# Replacements in a minibinder against a Blautia chemotaxis protein

The binder covers a largely hydrophobic surface on a chemotaxis protein from Blautia, whose sequence here may be a single domain. Helices rich in leucine supply much of that surface, along with a few polar and acidic side chains, and loops near both ends of the target chain complete it.

Target sequence: MTCMDLGETQRTAVLLEKQAGTLRTLSAELEEISRTLKRNETLLQAGTSVEKEAGTLAELSYIAGQMGRALEMAAVYEQQAEKRVTEQYEGSGRNYTAPETVLVDCAAWEHLPDDILIY

The binder has 65 residues and meets the target with three helices.

Starting sequence: LLELYLRRTMPNPEQMLEFFRMAERLHRRYRRAVREHGPGSPEARRARRRFLRAGFEHLARNFSS

Predicted complex (target, then binder):
């Protein structure tokens, strides 16, 4: 299964962006703890380990945020594509295929801006 | 530490752990492609597409419930 409906896609994007924010906050807190630990020679190695964990969380925060933005843009793209299909009907059809099952799939990724996932 | 965070904050922490492990691996490959070939290179663009496709497929598989 390689599709999500529009609502699922939008909710997942919000979740990932929320997780990104929380991870960024946790990373900042770990960096403060690391600095406190590194003031003490006995705790220097522990402080360094905490600093490494903070860096990992910051990277994962960025990845989650970028995936959330990518999902949001894919949802916009599919919403616009569905609108174009609806406008192209000659009035002969009912709402058989467009309104019930707006789906987002891998094809939407081909239209994402190149600036998503930038280092 | 990520595992403890996810187990406390999410209903399905195993699925998010799998996502982050996959994402970190593919992100490393993308960073390597950028380092070796440049950010606009065909290699970097291909690695970016693979990462985005794999991420989407994982989320679609696991968030459809």
């Amino acid at each position: 299964m390689t599709c999500m409906d529009l609502g699922e896609t939008q909710r997942t994007a919000v979740l990932l962006e929320k997780q990104a924010g929380t991870l960024r906050t946790l990373s900042a807190e770990l960096e403060e703890i690391s600095r406190t630990l590194k003031r003490n020679e006995t705790l220097l190695q522990a402080g360094t380990s905490v600093e490494k964990e903070a860096g990992t969380l910051a990277e994962l925060s960025y990845i989650a945020g970028q995936m959330g933005r990518a999902l949001e843009m894919a949802a916009v793209y599919e919403q616009q594509a569905e609108k174009r299909v609806t406008e192209q009907y000659e009035g002969s059809g009912r709402n058989y295929t467009a309104p019930e099952t707006v789906l987002v799939d891998c094809a939407a990724w081909e239209h994402l801006p190149d600036d998503i996932l930038i280092y | 530490l990520l595992e403890l965070y996810l187990r406390r904050t999410m209903p399905n922490p195993e699925q998010m752990l799998e996502f982050f492990r996959m994402a970190e691996r593919l992100h490393r490959r993308y960073r390597r492609a950028v380092r070796e070939h440049g950010p606009g290179s065909p290699e970097a663009r291909r690695a970016r597409r693979r990462f985005l496709r794999a991420g989407f497929e994982h989320l679609a598989r696991n968030f459809s419930s």

All structures and outcomes here come from computer prediction rather than measurement. Each design is made from, and compared with, the working design, meaning the best so far. Replacements are carried forward only when computed binding goes up.

1. Glu57Tyr changes a residue in the binder's third helix that rests against target Cys106. Computed binding goes down. The prediction gives no reliable placement for the binder, so there are no new contacts to explain the loss.

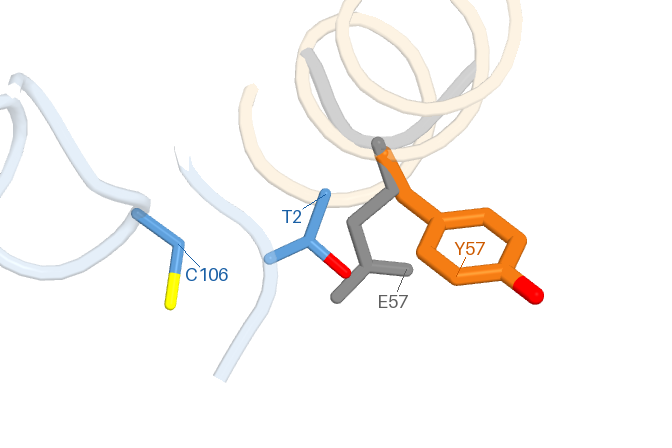
Glu57Tyr is shown near target Thr2 and Cys106, with the old side chain gray, the new one orange and target residues blue. Here and below, any dashes link polar atoms that lie close in one sampled model; only those that persist from model to model count as bonds in the text.

2. This design combines Tyr5Ser, Glu57Tyr and Ala60Ser. Binder Tyr5, in the first helix, hydrogen bonds to target Gln19 and lies against Thr22, Leu23 and Leu26, while binder Glu57 and Ala60 touch target Cys106 and Met4, respectively. Computed binding drops, and the binder's position becomes uncertain. Since Glu57Tyr is harmful alone, the effect of the serines cannot be separated out.

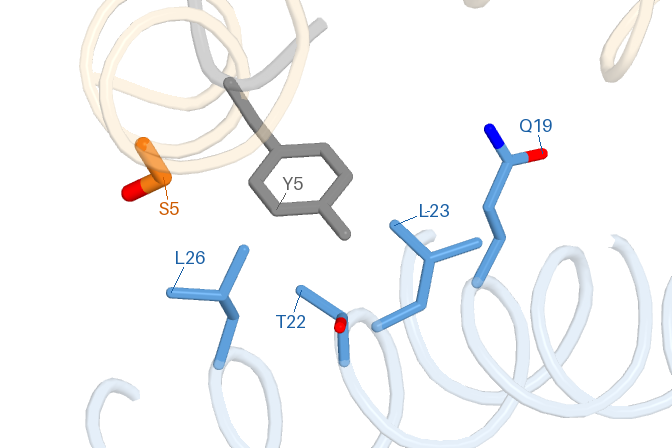
Tyr5Ser is shown with target Gln19, Thr22, Leu23 and Leu26.

3. Glu24Val removes a negative charge in the second helix that sits close to target Glu59, also negative. Computed binding stays about level. The valine meets target Ile63 and binder Arg28 gains a salt bridge to target Glu59, but binder His27 loses its hydrogen bond to that glutamate. These gains and losses may cancel.

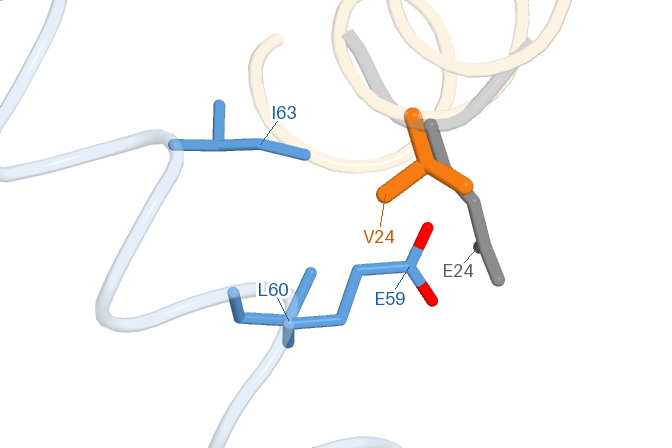
Glu24Val is shown with target Glu59, Leu60 and Ile63.

4. Ala60Gln puts a longer, polar side chain where the third helix lies against target Met4. The result is a fall in computed binding. No dependable complex emerges, so the idea that glutamine crowds a close approach remains an inference.

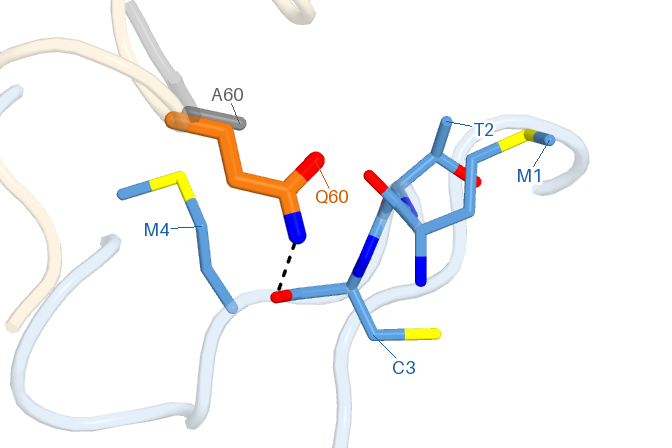
Ala60Gln appears beside target Met1, Thr2, Cys3 and Met4.

5. Arg45His alters a third-helix residue with no consistent target contact. There is little change in computed binding. The histidine only grazes target Asp114, suggesting that this position is too peripheral for the exchange to matter.

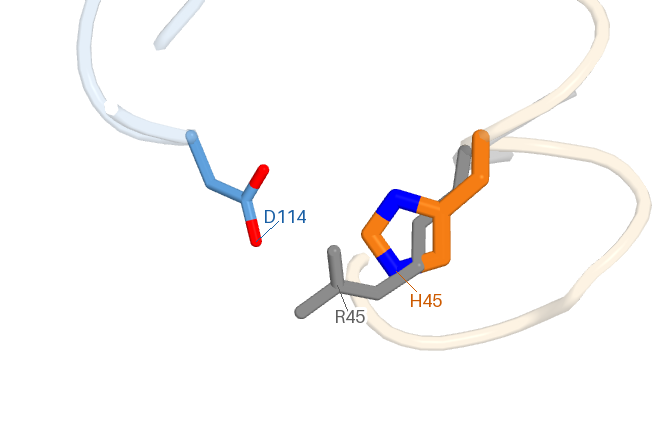
Arg45His is shown with target Asp114.

6. Leu1Trp enlarges the binder's first residue, which lies in a loop against target Leu30. Computed binding goes down, leaving the starting sequence as the working design. The variant cannot be placed with confidence. Tryptophan's broad ring system may be hard to accommodate, though no contacts are available to confirm this.

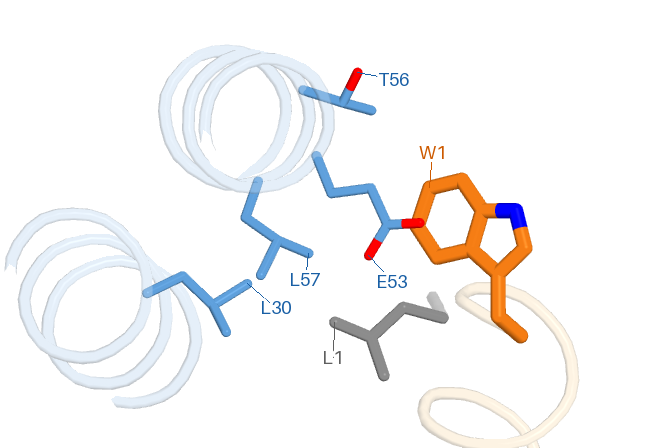
Leu1Trp appears with target Leu30, Glu53, Thr56 and Leu57.

7. His27Tyr replaces a second-helix histidine that hydrogen bonds to target Glu59 and also touches Ile63 and Tyr119. Computed binding goes up, and the replacement enters the working design. The tyrosine lies against target Glu59, Tyr62, Ile63 and Leu117. Its larger ring reaches both helix and loop residues on the target, and this packing probably outweighs the lost hydrogen bond.

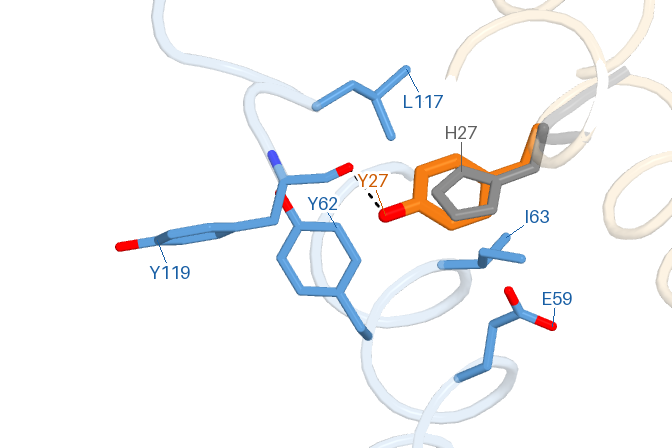
His27Tyr is shown among target Glu59, Tyr62, Ile63, Leu117 and Tyr119.

8. Met16Phe exchanges a flexible second-helix side chain, in contact with target Leu16, for a rigid ring. Computed binding declines. The phenylalanine touches target Leu15, Leu16 and Gln19, while binder Met10 loses contact with Leu15. The contacts do not clearly explain the decline, a reminder that touching more of the target need not mean fitting it better.

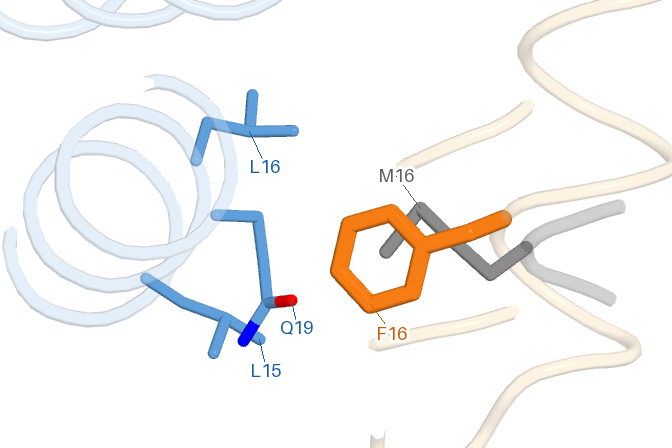
Met16Phe is shown with target Leu15, Leu16 and Gln19.

9. Leu52Phe changes a third-helix leucine that leans on target Leu117. Computed binding rises, so the working design now carries Leu52Phe alongside His27Tyr. The ring keeps target Leu117 and also reaches Met67, Ala70, Trp109 and Ile116. It appears to fill a hydrophobic pocket between a target helix and the C-terminal loop, where leucine reaches only the edge.

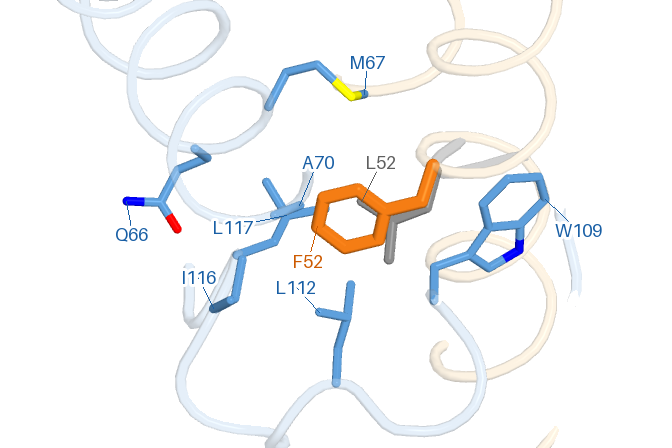
Leu52Phe appears among target Met67, Ala70, Trp109, Leu112, Ile116 and Leu117.

10. Leu6Val, Ala23Gln and Glu24Arg arrive together. In the first helix, Leu6 brushes target Gln19; in the second, Ala23 grazes target Ile63, and Glu24 rests on target Leu60 near the like charge of Glu59. Computed binding goes up, and all three are kept. Binder Val6 has no steady contact, and Gln23 only skims target Ile63 and Met67. Binder Arg24 forms a salt bridge with target Glu59, hydrogen bonds to Thr56 and lies along Leu60 and Ile63. Turning repulsion into attraction is a plausible cause, especially as merely removing the charge in design 3 does little, but the arginine is not tested alone.

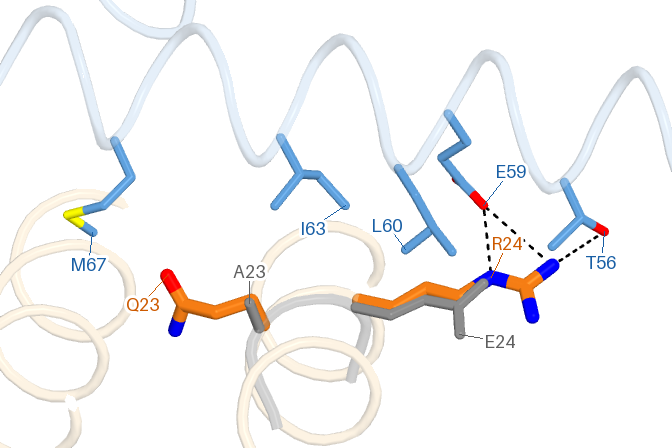
Glu24Arg and Ala23Gln are shown with target Thr56, Glu59, Leu60, Ile63 and Met67.

11. Phe52Met substitutes a flexible hydrophobic chain for the ring now surrounded by target Met67, Ala70, Trp109, Leu112, Ile116 and Leu117. Computed binding falls sharply, and the binder has no trustworthy placement. With both leucine and methionine faring worse than phenylalanine, this pocket seems to need the size and flat shape of a ring as well as hydrophobicity.

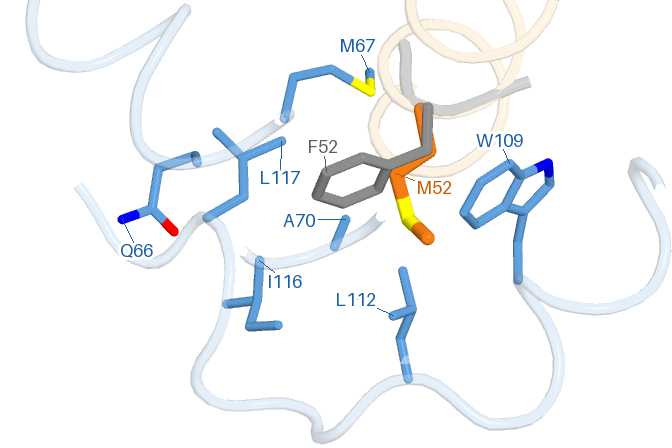
Phe52Met, laid onto the earlier design's pose, is shown with target Met67, Ala70, Trp109, Leu112, Ile116 and Leu117.

12. Phe19Ile replaces a second-helix ring that touches target Leu16 and Met67. Computed binding goes far down. The isoleucine makes no lasting target contact, and neighbouring binder Phe20 loses its hold on target Leu23. A shorter, branched side chain probably cannot span the gap to the target's helices.

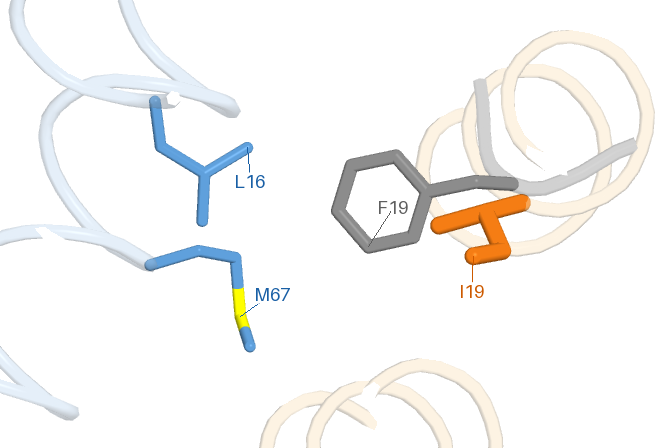
Phe19Ile is shown with target Leu16 and Met67.

13. Met10Ser shortens a binder loop residue that rests on target Gln19. Computed binding holds roughly steady. The serine has no consistent partner, but binder Tyr5 now packs against that glutamine and may make up for the loss.

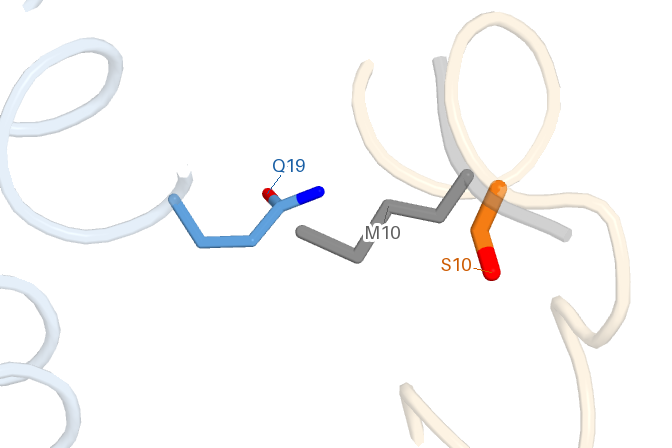
Met10Ser appears with target Gln19.

14. This design brings together Leu1Phe, Tyr5Arg and Tyr30Lys. Binder Leu1 touches target Leu30, and binder Tyr5 hydrogen bonds to target Gln19 while contacting Thr22 and Leu23. In the second helix, Tyr30 lies against target Leu117 and hydrogen bonds to its backbone. Computed binding goes down. The new phenylalanine keeps target Leu30, the arginine retains only Thr22, and the lysine moves the packing and backbone bond to Tyr119. Losing the tyrosine contacts may be responsible, though no single replacement can be blamed.

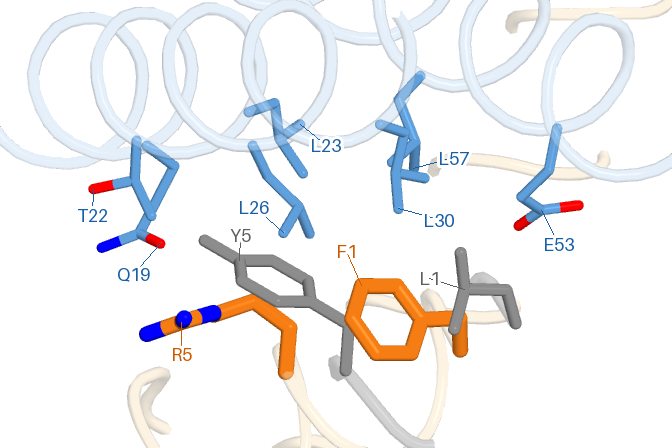
Tyr5Arg and Leu1Phe are shown with target Gln19, Thr22, Leu23, Leu26 and Leu30.

15. Arg61Lys exchanges one positive side chain for another in the third helix, where the arginine just brushes target Thr2. Computed binding is essentially unchanged. Lysine makes the same glancing contact, which probably explains why the two behave alike.

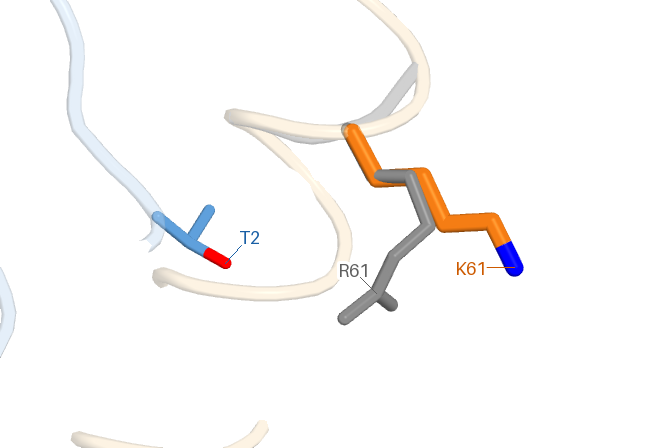
Arg61Lys is shown with target Thr2.

16. Phe20Leu, Leu59Phe and Ser64Asp are made together. Phe20 in the second helix contacts target Leu23 and Leu60, Leu59 in the third contacts target Thr12, and Ser64 in the binder's tail skims target Cys3, Met4 and Glu8. A large drop in computed binding follows, and the binder shifts on the target. The new leucine meets target Leu60, Ile63 and Met67, the phenylalanine meets Thr12, Leu15 and Leu16, and the aspartate has no steady partner. Binder Arg24 loses its hydrogen bond to target Thr56, and binder Phe56 leaves target Leu71. Redistributing bulk may unseat the helices, but the individual effects are unresolved.

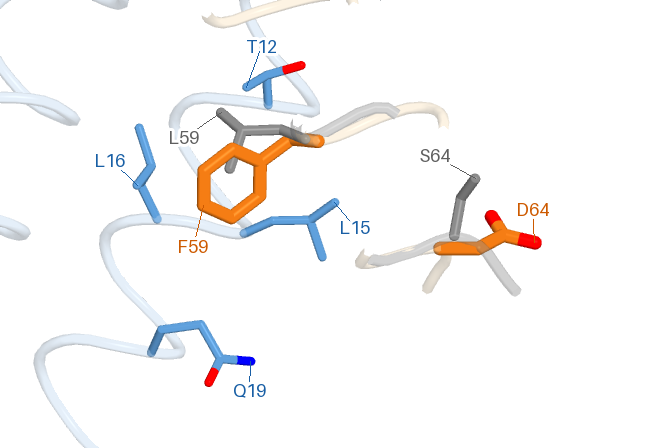
Leu59Phe and Ser64Asp appear with target Thr12, Leu15, Leu16 and Gln19, with the old binder laid onto the new pose.

17. Arg53Lys changes a third-helix residue lying against target Cys106. Computed binding hardly moves. The lysine rests on target Trp109 instead, apparently trading one contact with the C-terminal loop for another of similar value.

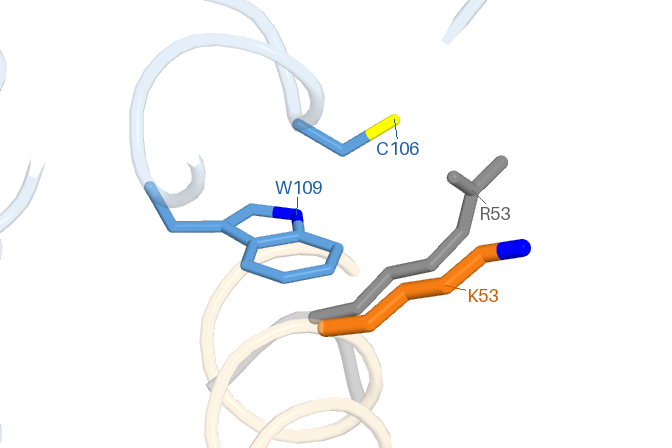
Arg53Lys is shown with target Cys106 and Trp109.

18. Phe20Tyr adds a hydroxyl to the ring that contacts target Leu23 and Leu60. Computed binding goes up, and this becomes the working design. The tyrosine keeps both leucines, reaches target Ala64 and hydrogen bonds to Gln19, while binder Tyr5 gives up its own bond to that glutamine. The likely advantage is that the hydroxyl finds a polar partner while the ring retains its hydrophobic packing. New contacts by binder Leu1 and Leu2 may also contribute.

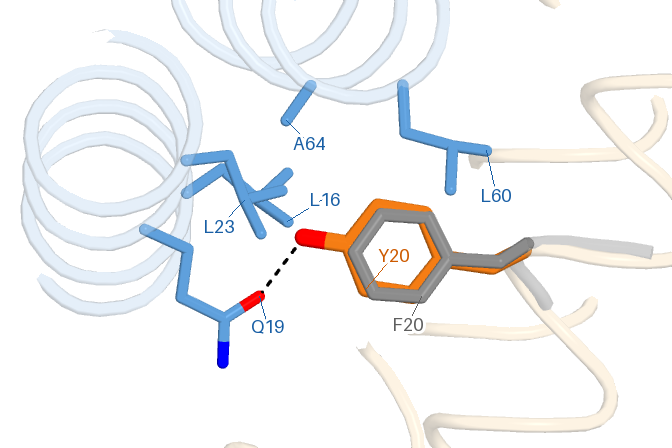
Phe20Tyr appears among target Leu16, Gln19, Leu23, Leu60 and Ala64.

19. Leu59Lys introduces a positive charge where the third helix touches target Thr12. Computed binding goes down steeply. The lysine still touches target Thr12 and adds Met4, but forms no salt bridge. The contacts alone do not explain so large a loss; the cost of partly burying an unpaired charge is a reasonable guess.

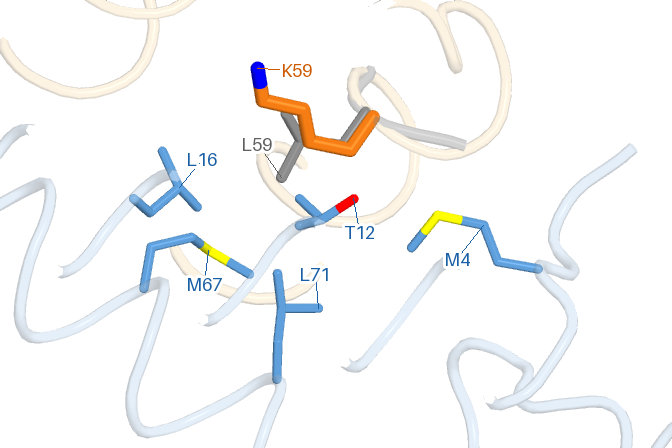
Leu59Lys is shown with target Met4, Thr12, Leu16, Met67 and Leu71.

The best overall is design 18, which carries Leu6Val, Phe20Tyr, Ala23Gln, Glu24Arg, His27Tyr and Leu52Phe. Its computed binding is far above that of the start, and its interface is predicted with confidence.

Final sequence: LLELYVRRTMPNPEQMLEFYRMQRRLYRRYRRAVREHGPGSPEARRARRRFFRAGFEHLARNFSS

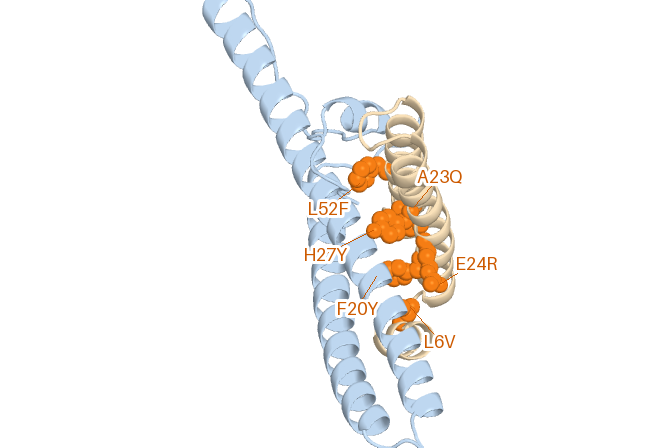
The whole final complex is shown with the target pale blue, the binder pale orange and the side chains that differ from the start as orange spheres.

Against this target, the predictions favor aromatic side chains on the binder's second and third helices. Phenylalanine at 52 suits the pocket around target Met67, Trp109 and Ile116, and phenylalanine at 19 reaches target Leu16 and Met67. Tyrosine is favored at 27, spanning target Tyr62, Ile63 and Leu117, and at 20, where it can hydrogen bond to target Gln19. Arginine at 24 complements target Glu59, although its support comes from a combined replacement. Binder Phe51 and Phe56 add hydrophobic packing and Arg48 bonds to the backbone of the target's C-terminal loop, but these positions are untested.

The predictions argue against giving up the rings at binder positions 19 and 52, exchanging leucine for lysine at 59, or placing tryptophan at 1, tyrosine at 57 or glutamine at 60. Positions 10, 45, 53 and 61 tolerate the replacements tried. Added bulk is favored where it appears to fill a hollow, and added polarity where the target offers a partner.